The target is an mRNA interferase, an enzyme that cuts messenger RNA. The site of interest combines an exposed strand with neighboring loops, and mixes charged side chains, open backbone and a small hydrophobic patch. The binder is a nanobody, numbered sequentially along its chain rather than by an antibody scheme. All structures and outcomes here come from computation, not from measurement.

Target sequence: MDVHCGEIKRGEIYWVDFGKTKGSEQGGKRPALVVQNNIGNKHSPTTIVVAITSKRKPNLPTHVILEKDALNGLSSDSLVTCEQIKTIDKARLLDKIGEISPKKQKEVNRAMQISLQTLLMEHSC

Starting nanobody: QVQLVETGGGLVQPGGSLRLSCTASGFTFSSNDMTWYRQAPGKQRELVAVIFSGGGLTNYTDSVRGRFTISRDNTKNMVYLQMNSLKPEDTAVYYCNVLGSDSWGQGTQVTVSS

Modelled complex:
Amino acid sequence: MDVHCGEIKRGEIYWVDFGKTKGSEQGGKRPALVVQNNIGNKHSPTTIVVAITSKRKPNLPTHVILEKDALNGLSSDSLVTCEQIKTIDKARLLDKIGEISPKKQKEVNRAMQISLQTLLMEHSC
Amino acid sequence: QVQLVETGGGLVQPGGSLRLSCTASGFTFSSNDMTWYRQAPGKQRELVAVIFSGGGLTNYTDSVRGRFTISRDNTKNMVYLQMNSLKPEDTAVYYCNVLGSDSWGQGTQVTVSS
């Protein structure tokens, strides 16, 4: 897979080279979802992604199921792990895989809000 | 105002081929992802194929992978669906669309029958 050289947008799925990681972090080459806003995607040397895995994981409110389809281009039903948010250099982006639907984007938005505790009706922390 | 006109449908025998065409207007064609959907009688509309705006990436639902090819011509604002090795289960009204739009054309009927 070659380094991606084009414009990137929020909601797109790419192969990403996460490299070596520590502990429970998801490493190596894997699909990831771009979640940074498109002003940042246009102007910054970095973007923000969340990892996608086909591995079985506990059912958490920070996970979003992506059923394999023609739009997302995934090879199997997968899980967006919205607790694994990473800023990466765009040079780590490899081939584009596909995109998520507007419906799934809403689910991802909610899952990230849960992960980062940014809900308006927040209970004590 | 998104406008989409599908053509190229017809009656064909199993194993046959058809090429669908879609003329698009009312949006910046070259910067938008294009799709083909189909709807068989009594069923929900389903995504069949997508062609992304940058770099020519394409993808397909499993039931048509290897048989159908989506393509686009940005100079003519057209998207195509080449359908080979057609099966009776491919019988449907076929619609093109720009990804995310709720505006639909009339579609074009494809009937695969012996």

At the start, the binder's Phe52 and Leu57 lie along the target strand around Lys96 to Glu99. Its Leu47, Phe52 and Leu99 rest on target Leu71, its Asn59 hydrogen bonds to the backbone of target Ala70, and its Asp33 sits near target Glu99. Each mutant is built on, and compared with, the best design so far, called the current lead.

## Leu57 to Arg, Leu99 to Asn

Changing Leu57 to Arg in CDR2 and Leu99 to Asn in CDR3 is a predicted gain for binding. Leu57 only packs against target Lys96 and Ile97, whereas Arg hydrogen bonds to their backbone. Asn99 gives up leucine's contact with target Leu71 and only grazes the surface.

The whole pose shifts. Binder Ser31 gains a hydrogen bond to target Glu7, and binder Asp33 pairs with target Lys96 while nearing Glu12. Binder Phe52 leaves target Leu71 and Glu99, and binder Asp62 loses its salt bridge to target Lys68. Neither mutation can be credited alone, and both enter the current lead.

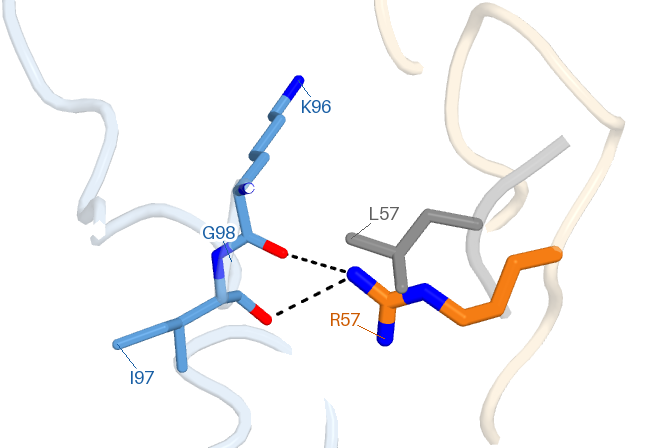
Leu57 to Arg beside target Lys96, Ile97 and Gly98, with the old side chain gray, the new one orange and target residues blue. Only one of the repeated predictions is pictured each time, with dashes for its possible hydrogen bonds; the discussion ignores those that don't recur across predictions.

## Arg57 to Val

Arg57 to Val yields a binder predicted to grip the target far less firmly than the current lead. No reliable pose emerges. Valine cannot replace arginine's hydrogen bonds to the target backbone, and its branching close to the main chain may also suit this loop poorly. Arg57 stays.

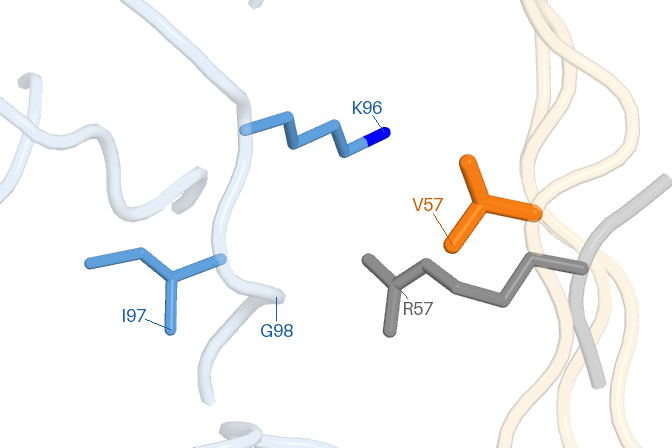
Arg57 to Val near target Lys96, Ile97 and Gly98.

## Phe52 to Asn

The Phe52 to Asn variant, in CDR2, loses much of its predicted affinity and is dropped. The phenylalanine ring lies on target Gly98, while the mutant has no dependable placement. Glycine leaves the strand open to a flat ring, and a small amide probably cannot cover that surface.

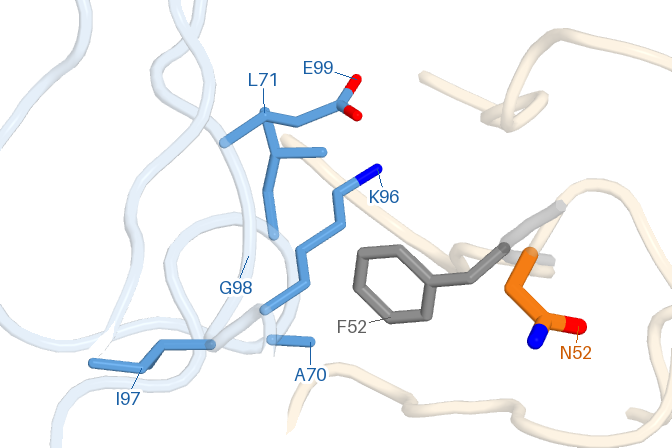
Phe52 to Asn among target Ala70, Leu71 and Lys96 through Glu99.

## Asn59 to Leu

Asn59 to Leu, also in CDR2, renders the modelled binder much less sticky toward the target. Asparagine both packs on target Ala70 and hydrogen bonds to its backbone. Leucine is similar in size but nonpolar, so the missing hydrogen bond may be why no convincing complex forms. The lead keeps Asn59.

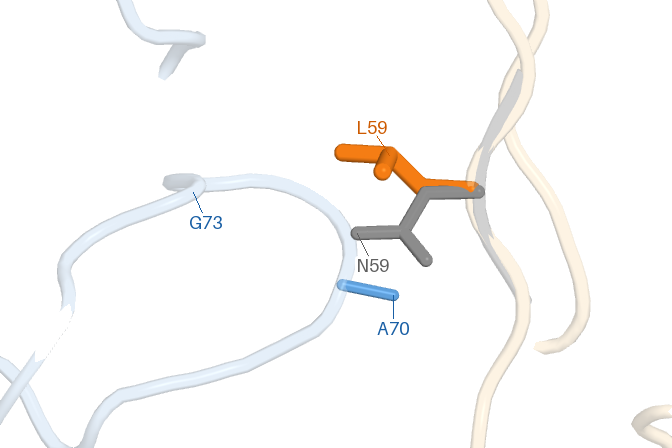
Asn59 to Leu, laid onto the earlier pose, near target Ala70 and Gly73.

## Ser31 to His

Ser31 to His in CDR1 is a predicted loss for binding. Histidine preserves serine's hydrogen bond to target Glu7 and adds packing against it, so the contacts do not explain the result. More contact need not mean a better design, and Ser31 remains.

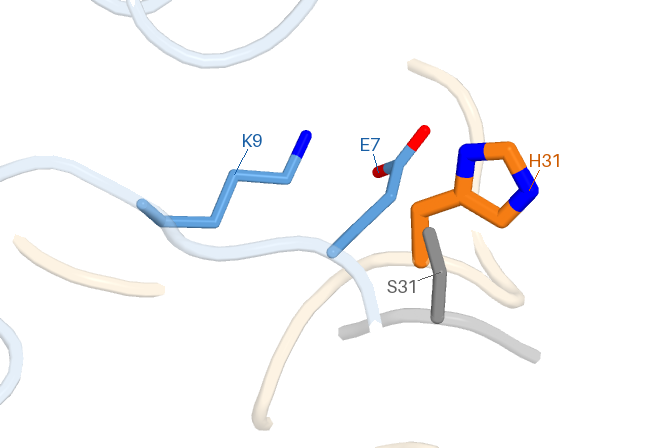
Ser31 to His beside target Glu7 and Lys9.

## Asp33 to Ser

Asp33 to Ser in CDR1 gives a binder expected to hold the target more firmly. Aspartate forms a salt bridge with target Lys96, but also sits close to the like charges of target Glu12 and Glu99. Neutral serine hydrogen bonds to that same Glu99, and binder Phe52 regains its packing there. Relief from repulsion seems to outweigh the lost salt bridge. This mutant becomes the current lead.

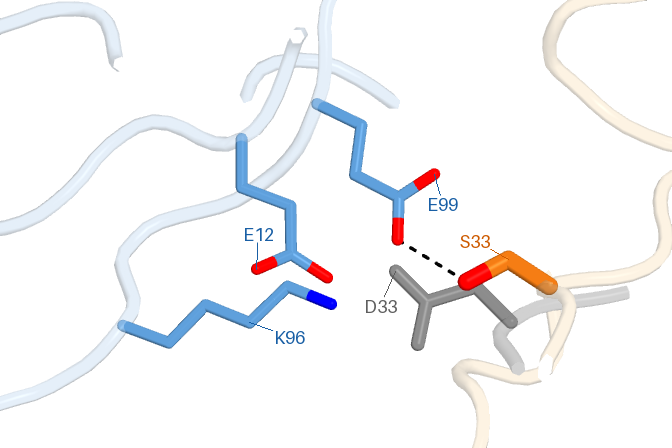
Asp33 to Ser among target Glu12, Lys96 and Glu99.

## Arg57 to Asn, Ser101 to Glu

The variant combining Arg57 to Asn with Ser101 to Glu in CDR3 roughly keeps its predicted affinity. Arginine's hydrogen bond to the backbone of target Ile97 disappears, and Asn57 finds no lasting contact. Binder position 101 only brushes target Pro102, before and after.

The two mutations could offset each other, but arginine is evidently dispensable in this setting. Since Leu and Asn also allow a pose, valine's trouble may lie in its shape. Neither mutation is carried forward.

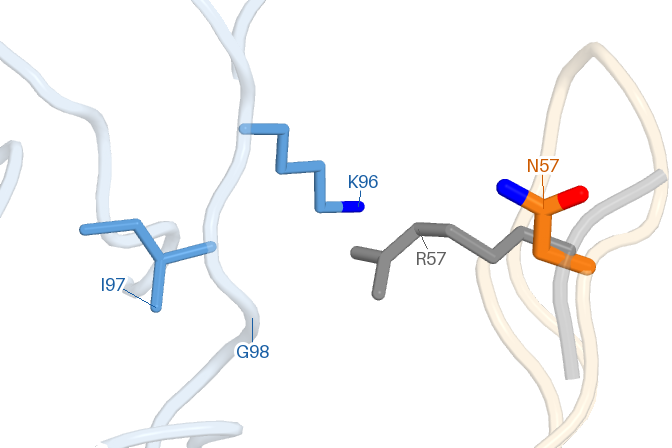
Arg57 to Asn near target Lys96, Ile97 and Gly98.

## Val50 to Ile

Val50 to Ile in CDR2 makes the binder far less sticky in the prediction. Valine packs against target Leu71, and with isoleucine the binder cannot be placed with confidence. The change adds just one carbon, which suggests a snug fit with little spare room. Val50 is retained.

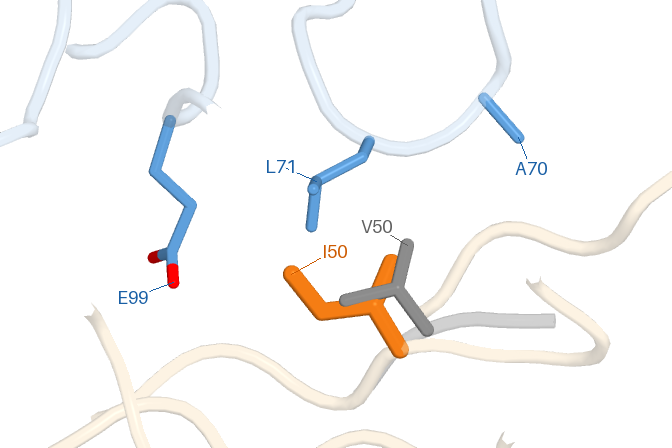
Val50 to Ile beside target Ala70, Leu71 and Glu99.

## Asn59 to Pro

Asn59 to Pro is a large predicted loss for binding. Proline cannot donate asparagine's hydrogen bond to the backbone of target Ala70, and its ring may distort the binder's own strand. No trustworthy pose results, and the lead is unchanged.

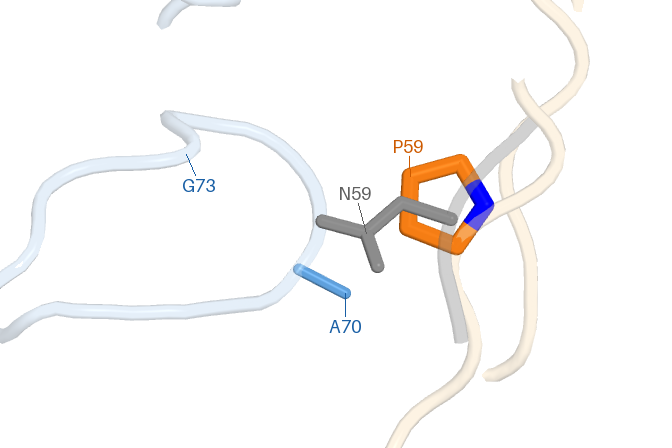
Asn59 to Pro near target Ala70 and Gly73.

## Asn99 to Trp

Asn99 to Trp yields a binder with a much weaker computed grip. In the current lead, binder Asn99 has settled into the interface: it packs on target Leu71 and hydrogen bonds to target Glu99 and the backbone of Ile100. Tryptophan is probably too bulky for this niche, and the mutant finds no settled position. Asn99 stays.

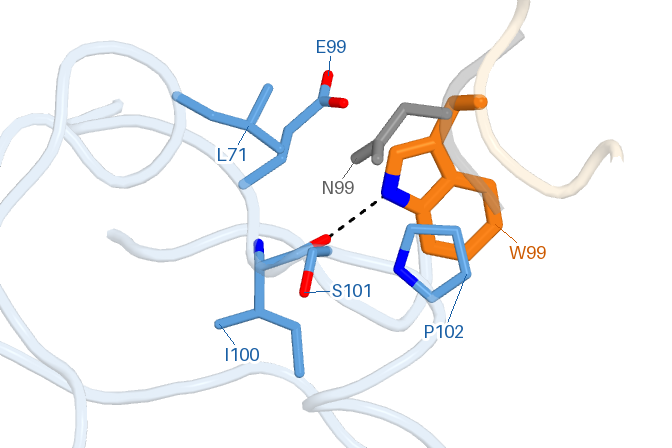
Asn99 to Trp among target Leu71 and Glu99 through Pro102.

## Asn59 to Lys

The Asn59 to Lys variant loses a great deal of predicted affinity, and its pose is uncertain. Lysine can donate hydrogen bonds, but its charged tip lies much farther out than asparagine's amide. The backbone of target Ala70 apparently needs a donor of the right length. The mutation is discarded.

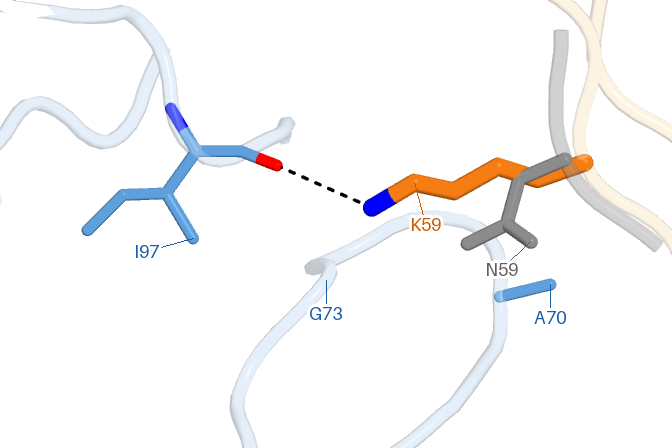
Asn59 to Lys near target Ala70, Gly73 and Ile97.

## Ser101 to Phe

Ser101 to Phe renders the modelled binder stickier toward the target. Like serine, phenylalanine makes only glancing contact with target Pro102, and elsewhere binder Phe52 loses packing on target Lys96. These contacts do not account for the gain, though an effect on the shape of CDR3 is conceivable. Phe101 joins the current lead.

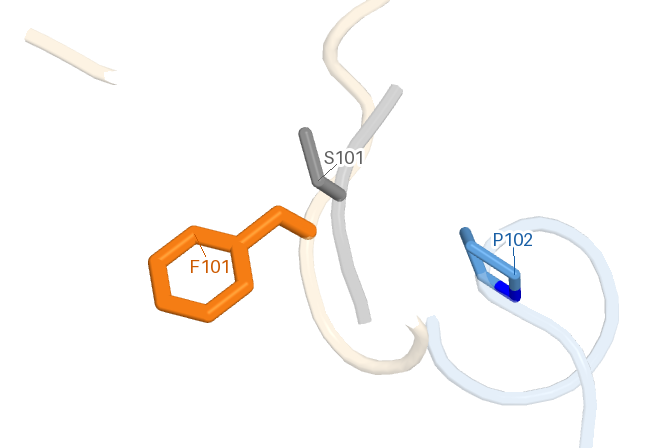
Ser101 to Phe beside target Pro102.

## Ser31 to Tyr, Asn59 to Trp

Ser31 to Tyr together with Asn59 to Trp is a severe predicted loss for binding, with no credible pose. By now Ser31 only skims target Glu7 and Lys9, while Asn59 still holds the backbone of target Ala70. The earlier mutants make position 59 the stronger suspect, but either large ring could contribute. Both are left behind.

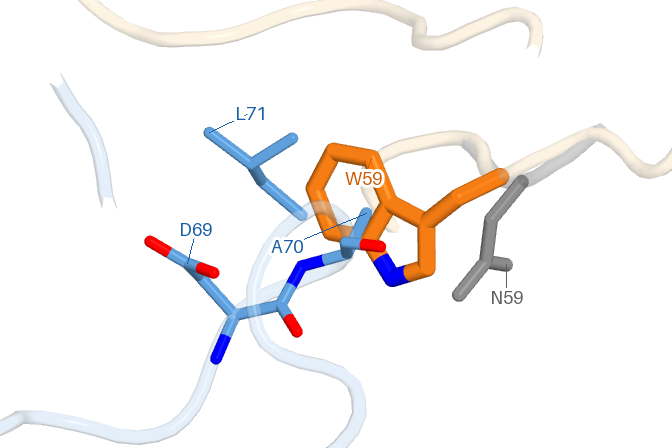
Asn59 to Trp, laid onto the earlier pose, near target Asp69, Ala70 and Leu71.

## Ser33 to Gly, Asn99 to Thr

Ser33 to Gly with Asn99 to Thr gives a binder predicted to grip far less firmly. Both original side chains hydrogen bond to target Glu99. Glycine has no hydroxyl, and threonine may be too short to bridge target Glu99 and Ile100 as asparagine does. The pose is unresolved and the effects cannot be separated, so the lead stands.

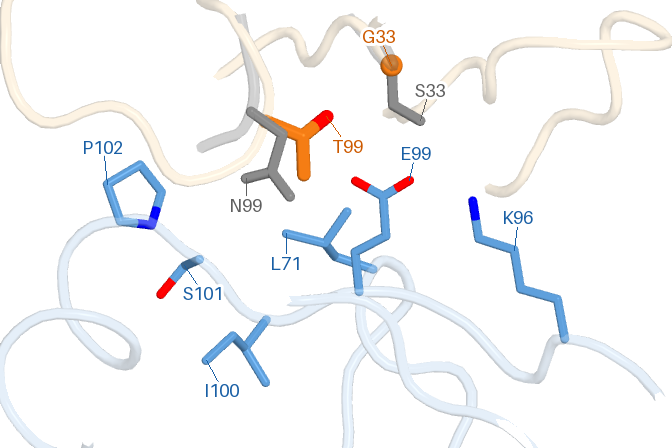
Ser33 to Gly and Asn99 to Thr, laid onto the earlier pose, near target Leu71, Lys96 and Glu99 through Pro102.

## Ser53 to Arg

The Ser53 to Arg variant, in CDR2, gains predicted affinity. Serine hardly reaches target Lys96. Arginine extends to form a salt bridge with target Glu12, hydrogen bond to the backbone of Glu7 and pack on Lys9. The backbone of binder Ser31 also gains a hydrogen bond to target Lys9. Together these seem to outweigh arginine's closeness to the positive target Lys96, and the mutant becomes the current lead.

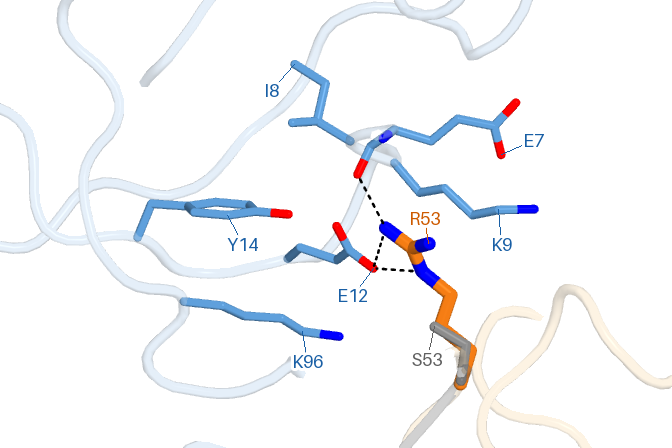
Ser53 to Arg among target Glu7, Ile8, Lys9, Glu12, Tyr14 and Lys96.

## Asn99 to His

Asn99 to His leaves the binder much less sticky, by prediction. Histidine keeps the hydrogen bonds to target Glu99 and the Ile100 backbone and packs on both residues, but loses contact with target Leu71. That exchange only partly explains so large a drop, and the ring may fit less well than the compact amide. Asn99 is kept.

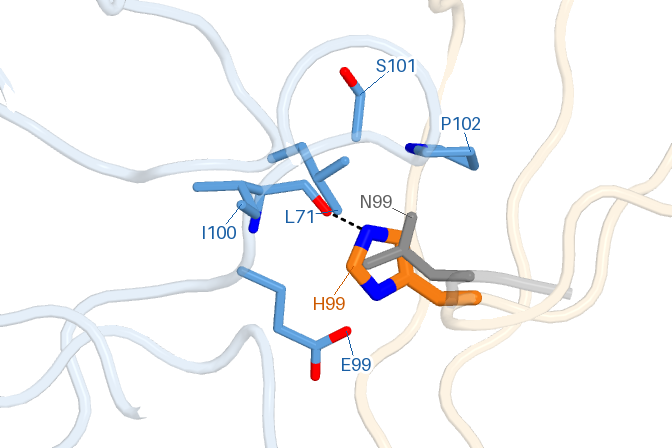
Asn99 to His among target Leu71 and Glu99 through Pro102.

## The resulting design

The best design overall is the Ser53 to Arg mutant, which also carries Ser33, Arg57, Asn99 and Phe101. It has a confidently modelled interface and is predicted to bind far better than the starting nanobody.

Final sequence: QVQLVETGGGLVQPGGSLRLSCTASGFTFSSNSMTWYRQAPGKQRELVAVIFRGGGRTNYTDSVRGRFTISRDNTKNMVYLQMNSLKPEDTAVYYCNVNGFDSWGQGTQVTVSS

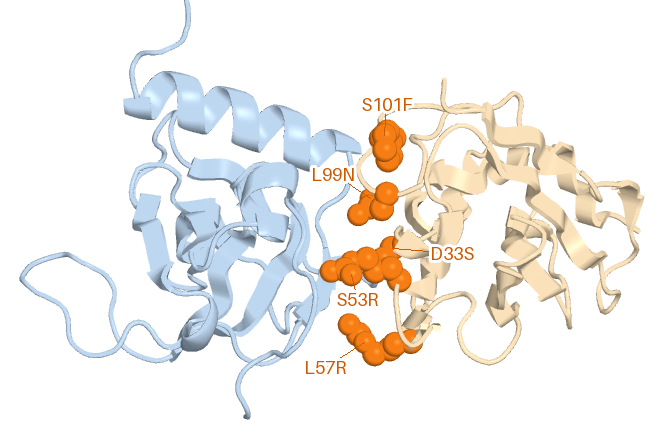
The final complex, with the target pale blue, the binder pale orange and side chains that differ from the start as orange spheres.

## What this target wants

The predictions favor closely fitted hydrophobic cover for target Leu71 and Gly98, supplied by binder Leu47, Val50 and Phe52. They favor compact, neutral hydrogen bonders beside it: binder Asn59 for the backbone of target Ala70, and binder Ser33 and Asn99 for target Glu99.

At the edges, long charged side chains find partners. Binder Arg53 reaches target Glu12, and the unmutated binder Asp102 pairs with target Lys106. Binder Arg57 bonds to the backbone of target Ile97, though it appears replaceable, and binder Phe101 helps for reasons that remain unclear.

The predictions disfavor a negative charge at binder position 33, extra bulk at 31, 50 or 99, a small polar residue at 52, valine at 57, and every replacement tried for Asn59.